Minibinder variants against a TIGR04076 family protein

The target is a TIGR04076 family protein from Chloroflexota.

Target sequence: MKTQRYIVTIKLVGNRNPCHIGHKIGDEWVFDYRTPEGMCSLAFNAMYPVLMGFRYGATFPWQDEPDVVTMACPDAGVNNVFELRRRPKE

Starting binder sequence: NDPNAGTGPLPEIEKVKLRAMLAKSARMVDENQAMIDAGDLSAATKGRKQLYEILFDFFKRLLAQ

Predicted complex (target, then binder):
């Protein structure tokens, strides 16, 4: 069976308060089989189930677009909001 | 057989990871349902249950191919 994998770009698009570890709005990371370098471990851990689903073609009812889903970091005071955008891996 | 390939069959090593995710998804659904049954009405608990129900169904279908 042929399975399409996706590469997922994670982009910080908003927050309530500045990130304690210095992530800034506009920062991007790439999820492609390996843990993205330099990303907050707490945020990555929270997003990981969605990232794995998205990598293999899963869809979620709260998606913004067919290939875009939004996730928030667990720190409610900071409330970093990440846009997860996938594209087919060649 | 290349785990970095964009398309193709799932190598056994990826299937091992996906089976682990399937088992975790089942466990997370049960745990969050138990919290709801005990009176947790938070959107976070309901959302987590929904997330892992979606992933359980998806990974089950993916592995059954």
């Amino acid at each position: 069976m042929k399975t399409q994998r996706y590469i997922v770009t994670i982009k910080l698009v908003g927050n309530r308060n500045p990130c304690h570890i210095g992530h800034k709005i506009g920062d991007e990371w790439v999820f492609d089989y390996r843990t993205p370098e330099g990303m907050c471990s707490l945020a990555f851990n929270a997003m990981y189930p969605v990232l794995m689903g998205f990598r293999y073609g899963a869809t979620f009812p709260w998606q913004d677009e067919p290939d875009v889903v939004t996730m928030a970091c667990p720190d409610a005071g900071v409330n970093n909001v990440f846009e997860l955008r996938r594209r087919p891996k060649e | 057989n290349d785990p970095n390939a964009g398309t193709g069959p799932l190598p056994e090593i990826e299937k091992v990871k996906l089976r682990a995710m399937l088992a975790k998804s089942a466990r997370m659904v049960d745990e969050n349902q138990a919290m709801i049954d005990a009176g947790d009405l938070s959107a976070a608990t309901k959302g987590r249950k929904q997330l892992y129900e979606i992933l359980f169904d998806f990974f089950k279908r993916l592995l059954a191919q």

Every structure and outcome here is a computed prediction, and none has been tested in the lab.

1. The starting binder is the first baseline, and this design changes its proline 3 to isoleucine and glutamate 14 to tryptophan. Pro3, in the N-terminal loop, rests against target Tyr33, while Glu14, in helix 1, forms a salt bridge with target Arg5 and a hydrogen bond with target Tyr56. Predicted affinity decreases sharply. The model cannot place the binder reliably, possibly because tryptophan cannot replace the charge pairing.

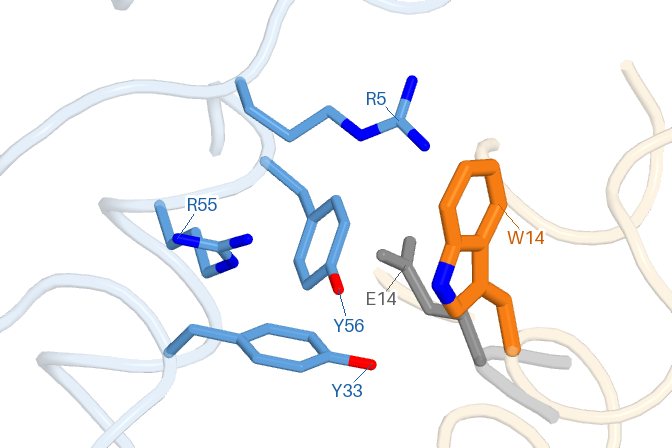
Glutamate 14 to tryptophan, overlaid on the baseline pose, with the old side chain in gray, the new one in orange, and target Arg5, Tyr33, Arg55 and Tyr56 in blue. Throughout, dashed lines are the polar contacts of just the one model drawn; the text goes by what most predictions agree on, which may be fewer bonds.

2. Glycine 8 to methionine comes with glutamate 14 to arginine. The backbone of Gly8 hydrogen-bonds to target Thr3 and Arg5, and Glu14 pairs with that same arginine. By the model, this design is far less likely to bind. No dependable complex emerges. Charge repulsion from target Arg5 and lost loop flexibility are both plausible causes.

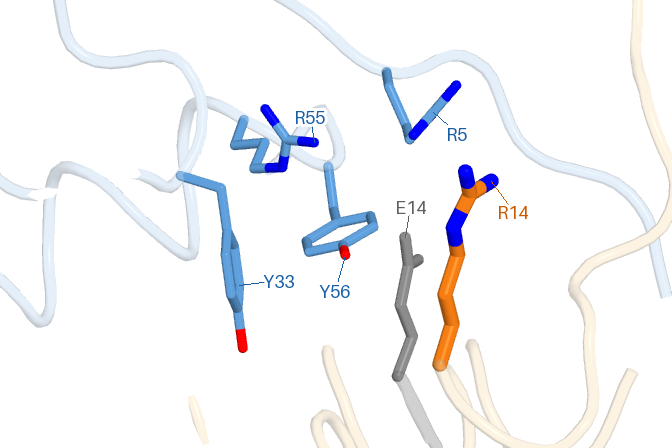
Glutamate 14 to arginine, with target Arg5, Tyr33, Arg55 and Tyr56.

3. In helix 2, the mutations are leucine 51 to tyrosine and isoleucine 54 to glutamine. Leu51 contacts target Val50 and Phe60, and Ile54 contacts target Phe60 and Pro61. Predicted binding is weaker. Tyr51 additionally reaches target Trp62, but Gln54 loses Phe60 and the binder's Glu14 salt bridge disappears. This hydrophobic patch probably suits the less polar originals.

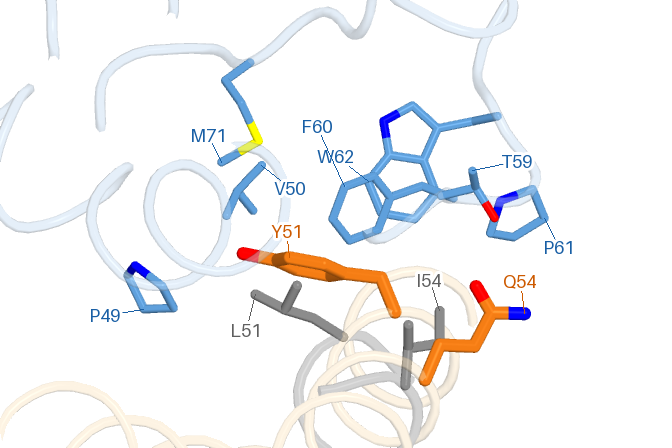
Leucine 51 to tyrosine and isoleucine 54 to glutamine, near target Val50, Phe60, Pro61 and Trp62.

4. Next are proline 9 to glutamate and phenylalanine 58 to valine. In the loop, the backbone of Pro9 hydrogen-bonds to target Arg5, while Phe58 in helix 2 lies across target Tyr56, Gly57 and Ala58. Predicted affinity decreases greatly, and the binder's position becomes uncertain. Valine may be too short to cover that surface, and removing proline may loosen the loop.

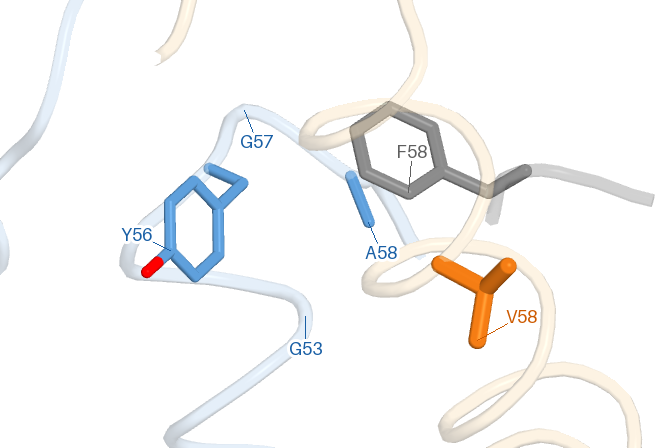
Phenylalanine 58 to valine, overlaid on the baseline pose beside target Gly53, Tyr56, Gly57 and Ala58.

5. This design combines glutamate 14 to lysine with leucine 51 to valine. Glu14 engages target Arg5 and Tyr56, and Leu51 sits against target Val50 and Phe60. The model finds binding less likely. Lys14 loses both polar links and lies near the like-charged target Arg55, while Val51 trades target Phe60 for Pro49 and Trp62. Charge reversal is a reasonable suspect, though binder Phe59 also loses its contacts.

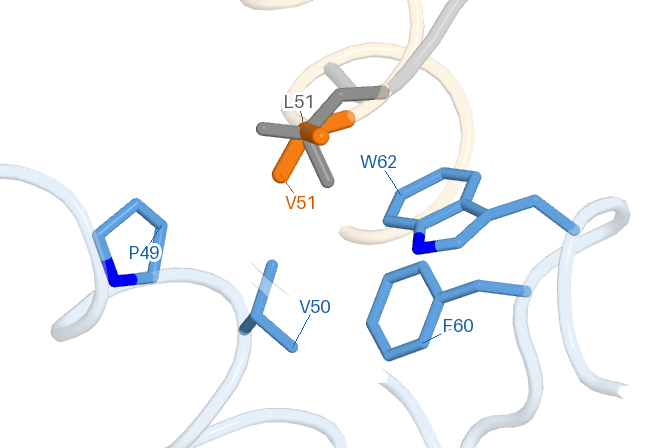
Leucine 51 to valine, with target Pro49, Val50, Phe60 and Trp62.

6. Threonine 7 to histidine is paired with leucine 18 to valine. Thr7, in the loop, touches target Lys2 and Gln4, and Leu18, in helix 1, leans on target Tyr56. Predicted binding is much weaker, with no trustworthy placement. Valine is shorter than leucine and less favorable in a helix, which may matter, but the histidine could also be responsible.

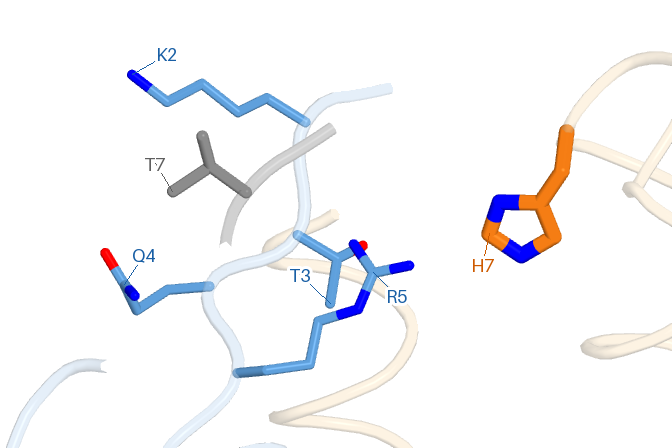
Threonine 7 to histidine, overlaid on the baseline pose near target Lys2, Thr3, Gln4 and Arg5.

7. Here the mutations are leucine 18 to phenylalanine and leucine 62 to phenylalanine. These leucines, one from each helix, both contact target Tyr56. The result is a large decrease in predicted affinity. There are no reliable contacts to inspect, but two added rings might crowd the tyrosine.

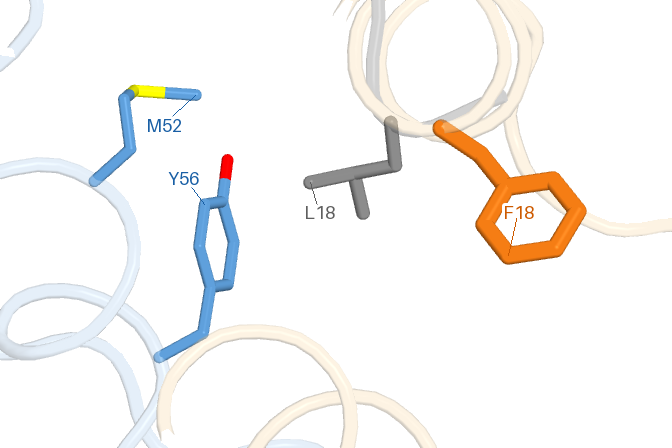
Leucine 18 to phenylalanine, overlaid on the baseline pose with target Met52 and Tyr56.

8. Proline 9 to valine accompanies phenylalanine 58 to leucine. Pro9 offers its backbone to target Arg5, and Phe58 covers target Tyr56 through Ala58. Binding is predicted to be far less likely, and the model settles on no clear arrangement. As in design 4, the loss may reflect a need for a rigid proline, a flat aromatic ring, or both.

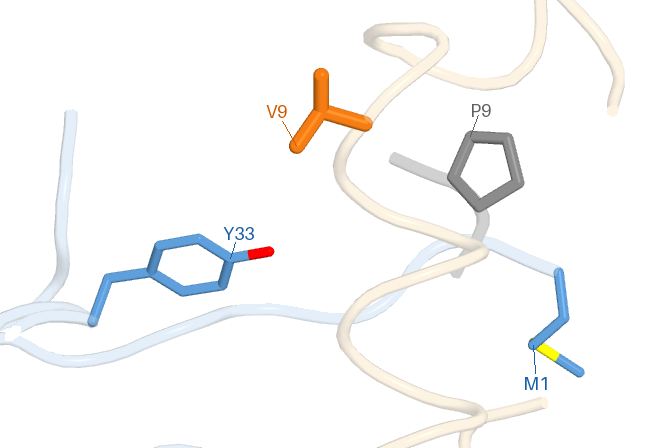
Proline 9 to valine, overlaid on the baseline pose with target Met1 and Tyr33.

9. This design changes isoleucine 13 to glutamate and phenylalanine 58 to tyrosine. Ile13, in helix 1, only grazes target Tyr33, while Phe58 lies over target Tyr56 through Ala58. Predicted affinity increases, and both mutations enter the baseline. Glu13 makes a backbone-mediated hydrogen bond with Tyr33, and Tyr58 keeps the ring contacts while hydrogen-bonding to the Tyr56 backbone. Either bond could help, although the binder's loop also rearranges its hydrogen bonds.

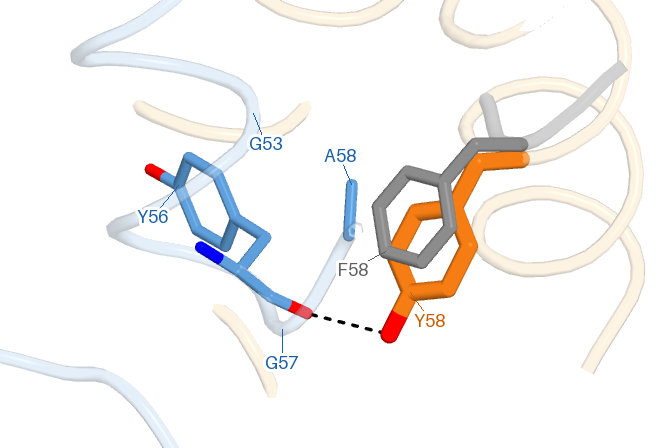
Phenylalanine 58 to tyrosine, with target Gly53, Tyr56, Gly57 and Ala58.

10. On that baseline come glutamate 14 to leucine and leucine 62 to histidine. Glu14 now forms salt bridges with target Arg5 and Arg55, touches Tyr33 and hydrogen-bonds to Tyr56. Leu62 meets target Thr3 and Tyr56. Predicted binding becomes much weaker, and the complex is poorly defined. Leucine cannot make glutamate's polar links, and histidine may be too polar for position 62.

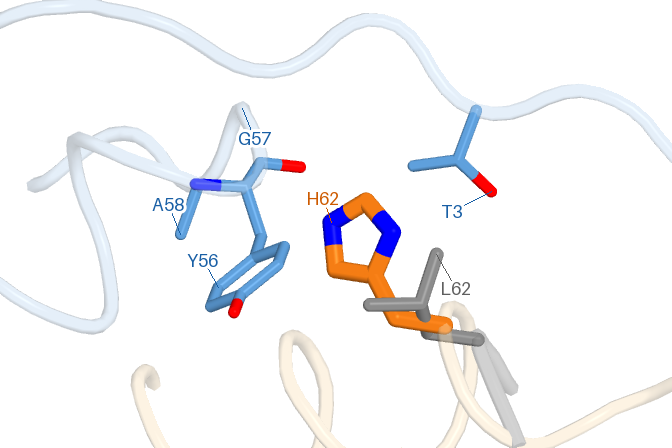
Leucine 62 to histidine, overlaid on the baseline pose near target Thr3, Tyr56, Gly57 and Ala58.

11. Glycine 8 to arginine is combined with lysine 17 to tyrosine. Gly8 pairs backbone to backbone with target Thr3, and Lys17, in helix 1, lies against target Tyr33 and Met52. Predicted affinity decreases steeply. Arg8 keeps the Thr3 bond, but binder Ala5 and Gly6 lose backbone bonds to the target, and Tyr17 no longer touches Met52. A side chain at position 8 may distort the loop, which would also fit design 2.

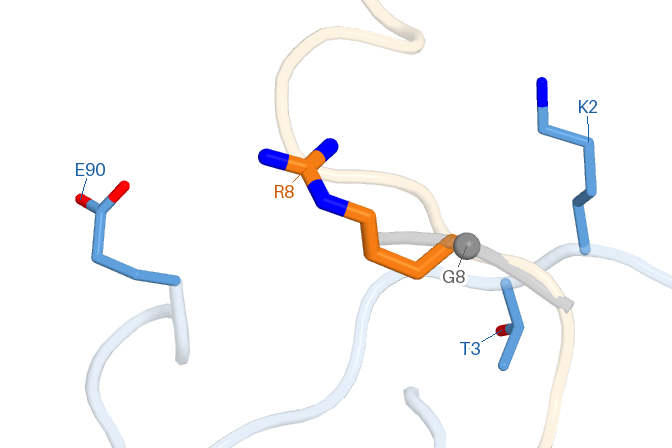
Glycine 8 to arginine, with target Lys2, Thr3 and Glu90.

12. The next pair is aspartate 2 to proline and leucine 18 to phenylalanine. Asp2, in the loop, has no consistent target contact, whereas Leu18 touches target Tyr56. The model rates binding far less likely and finds no convincing placement. Design 7 shares Phe18, which suggests crowding at Tyr56, although neither design tests it alone.

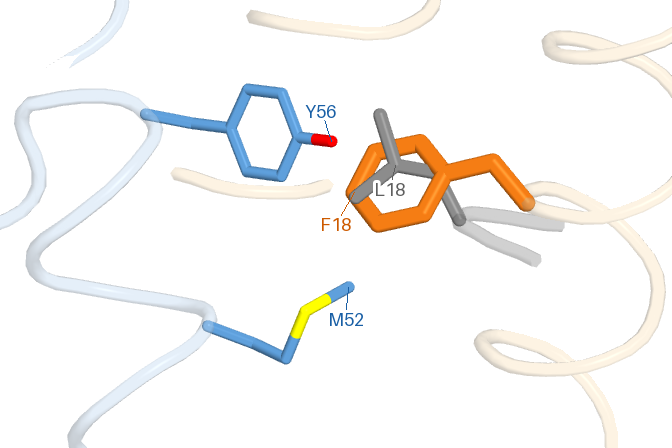
Leucine 18 to phenylalanine, superposed on the baseline pose beside target Met52 and Tyr56.

13. Leucine 55 to valine comes with glutamine 65 to valine. Leu55, in helix 2, contacts target Pro49 and Phe60, and the terminal Gln65 touches target Met1. Predicted binding is weaker. Both valines keep those partners, so the local contacts do not explain the result. Farther away, binder Leu10 loses contact with target Arg5 and Tyr56.

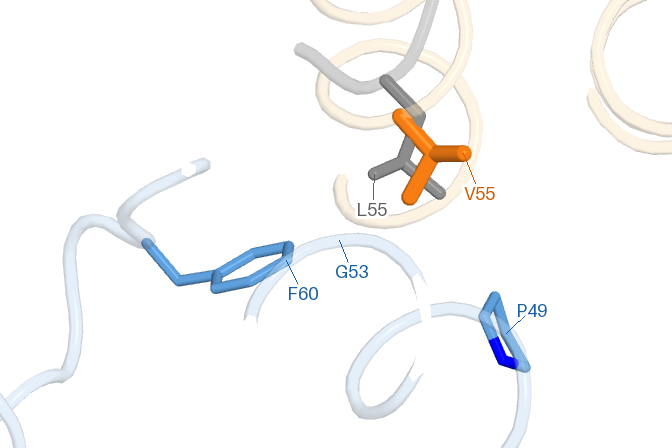
Leucine 55 to valine, with target Pro49, Gly53 and Phe60.

14. Both mutations here lie in the loop: glycine 6 to tryptophan and leucine 10 to tyrosine. The backbone of Gly6 bonds to target Gln4, Arg5 and Glu90, while Leu10 contacts target Thr3, Arg5 and Tyr56. Predicted affinity decreases. Tyr10 gains a hydrogen bond to the Gln4 backbone, but Trp6 merely rests on Thr3, and binder positions 5, 6 and 8 lose their backbone bonds. The added bulk probably disrupts the loop's close fit.

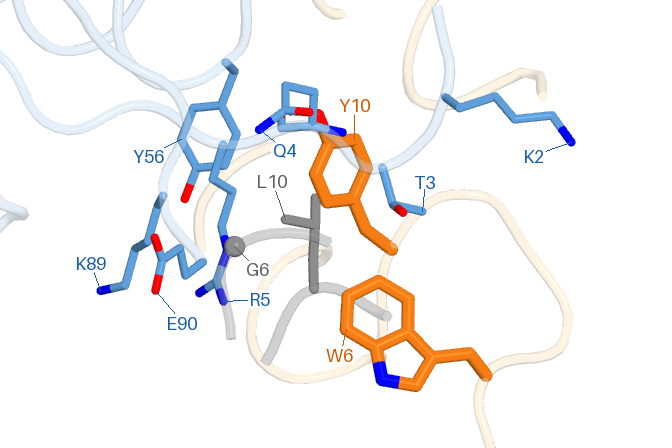
Glycine 6 to tryptophan and leucine 10 to tyrosine, near target Thr3, Gln4, Arg5, Tyr56 and Glu90.

15. This design changes lysine 24 to arginine and tyrosine 58 to phenylalanine. Lys24, in helix 1, has no stable target partner, while Tyr58 covers target Tyr56 through Ala58 and bonds to the Tyr56 backbone. Predicted binding is stronger, so both mutations carry forward. Arg24 hydrogen-bonds to the side chain and backbone of target Asn45 and touches Pro49. Phe58 gives up the hydroxyl bond but adds contact with target Gly53. Arginine's multiple hydrogen-bond donors may account for the gain, though its effect is not isolated.

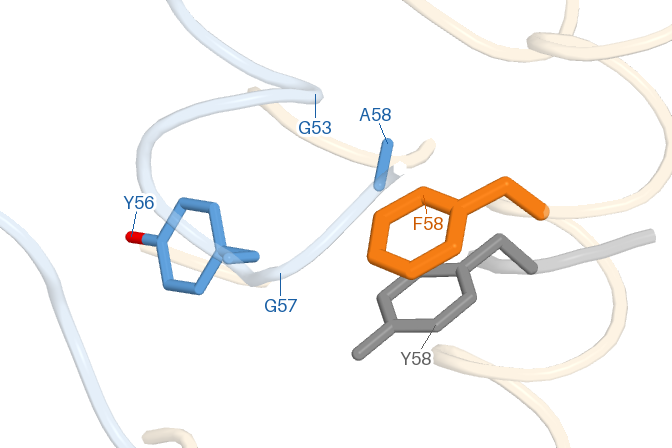
Tyrosine 58 to phenylalanine, with target Gly53, Tyr56, Gly57 and Ala58.

16. Proline 11 to alanine is paired with glutamine 50 to arginine. Pro11, in the loop, brushes target Arg5, and Gln50, in helix 2, rests on target Trp62. By the model, binding is more likely, and both mutations join the baseline. Each new residue keeps the same partner, while binder Pro3 and Ala5 gain backbone bonds to Arg5 and binder Leu18 reaches target Met52. A cation-pi interaction with Trp62 or a more adaptable loop could explain this.

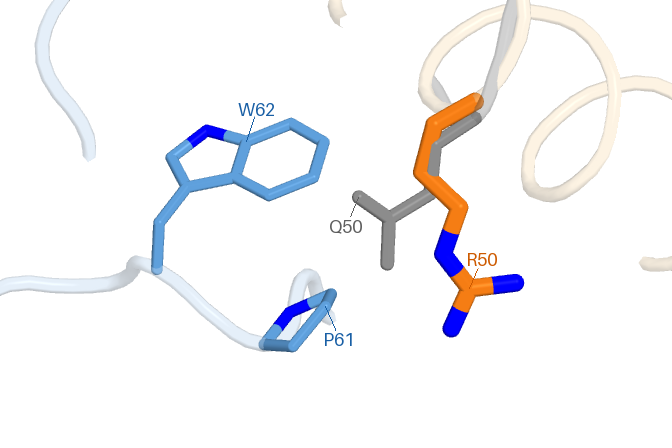
Glutamine 50 to arginine, with target Pro61 and Trp62.

Design 16 is the best overall, with a confidently modelled interface and much stronger predicted binding than the start. It carries proline 11 to alanine, isoleucine 13 to glutamate, lysine 24 to arginine and glutamine 50 to arginine.

Final binder sequence: NDPNAGTGPLAEEEKVKLRAMLARSARMVDENQAMIDAGDLSAATKGRKRLYEILFDFFKRLLAQ

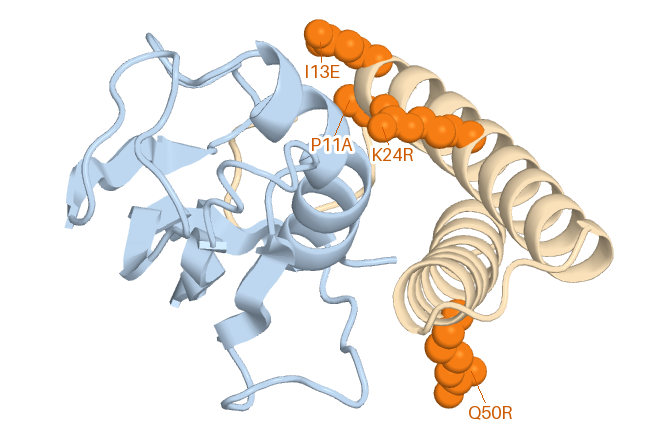
The final complex, with the target in pale blue, the binder in pale orange, and side chains that differ from the start as orange spheres.

For this target, the predictions favor a closely fitted hydrophobic face with polar contacts around it. Since mutations always come in pairs, preferences at single positions are inferences. Binder Leu51, Ile54 and Leu55 supply aliphatic side chains for the patch around target Phe60, while binder Leu10, Leu18 and Leu62 surround target Tyr56. Position 58 appears to want an aromatic ring, either phenylalanine or tyrosine. Binder Met21, Tyr52 and Phe59 complete this face but are never varied.

Among the polar contacts, the predictions favor glutamate at binder position 14, facing target Arg5 and Tyr56, as every design that replaces it fares worse. They also favor binder Glu13 and Lys17 beside target Tyr33, Arg24 beside target Asn45, and Arg50 against target Trp62. The N-terminal loop attaches largely through its backbone and does best with Gly6, Gly8 and Pro9 retained.

The changes to avoid, by these predictions, are bulky replacements for those glycines, removal or reversal of the charge at position 14, and substitutions that make the hydrophobic face's aliphatic residues shorter, aromatic or polar.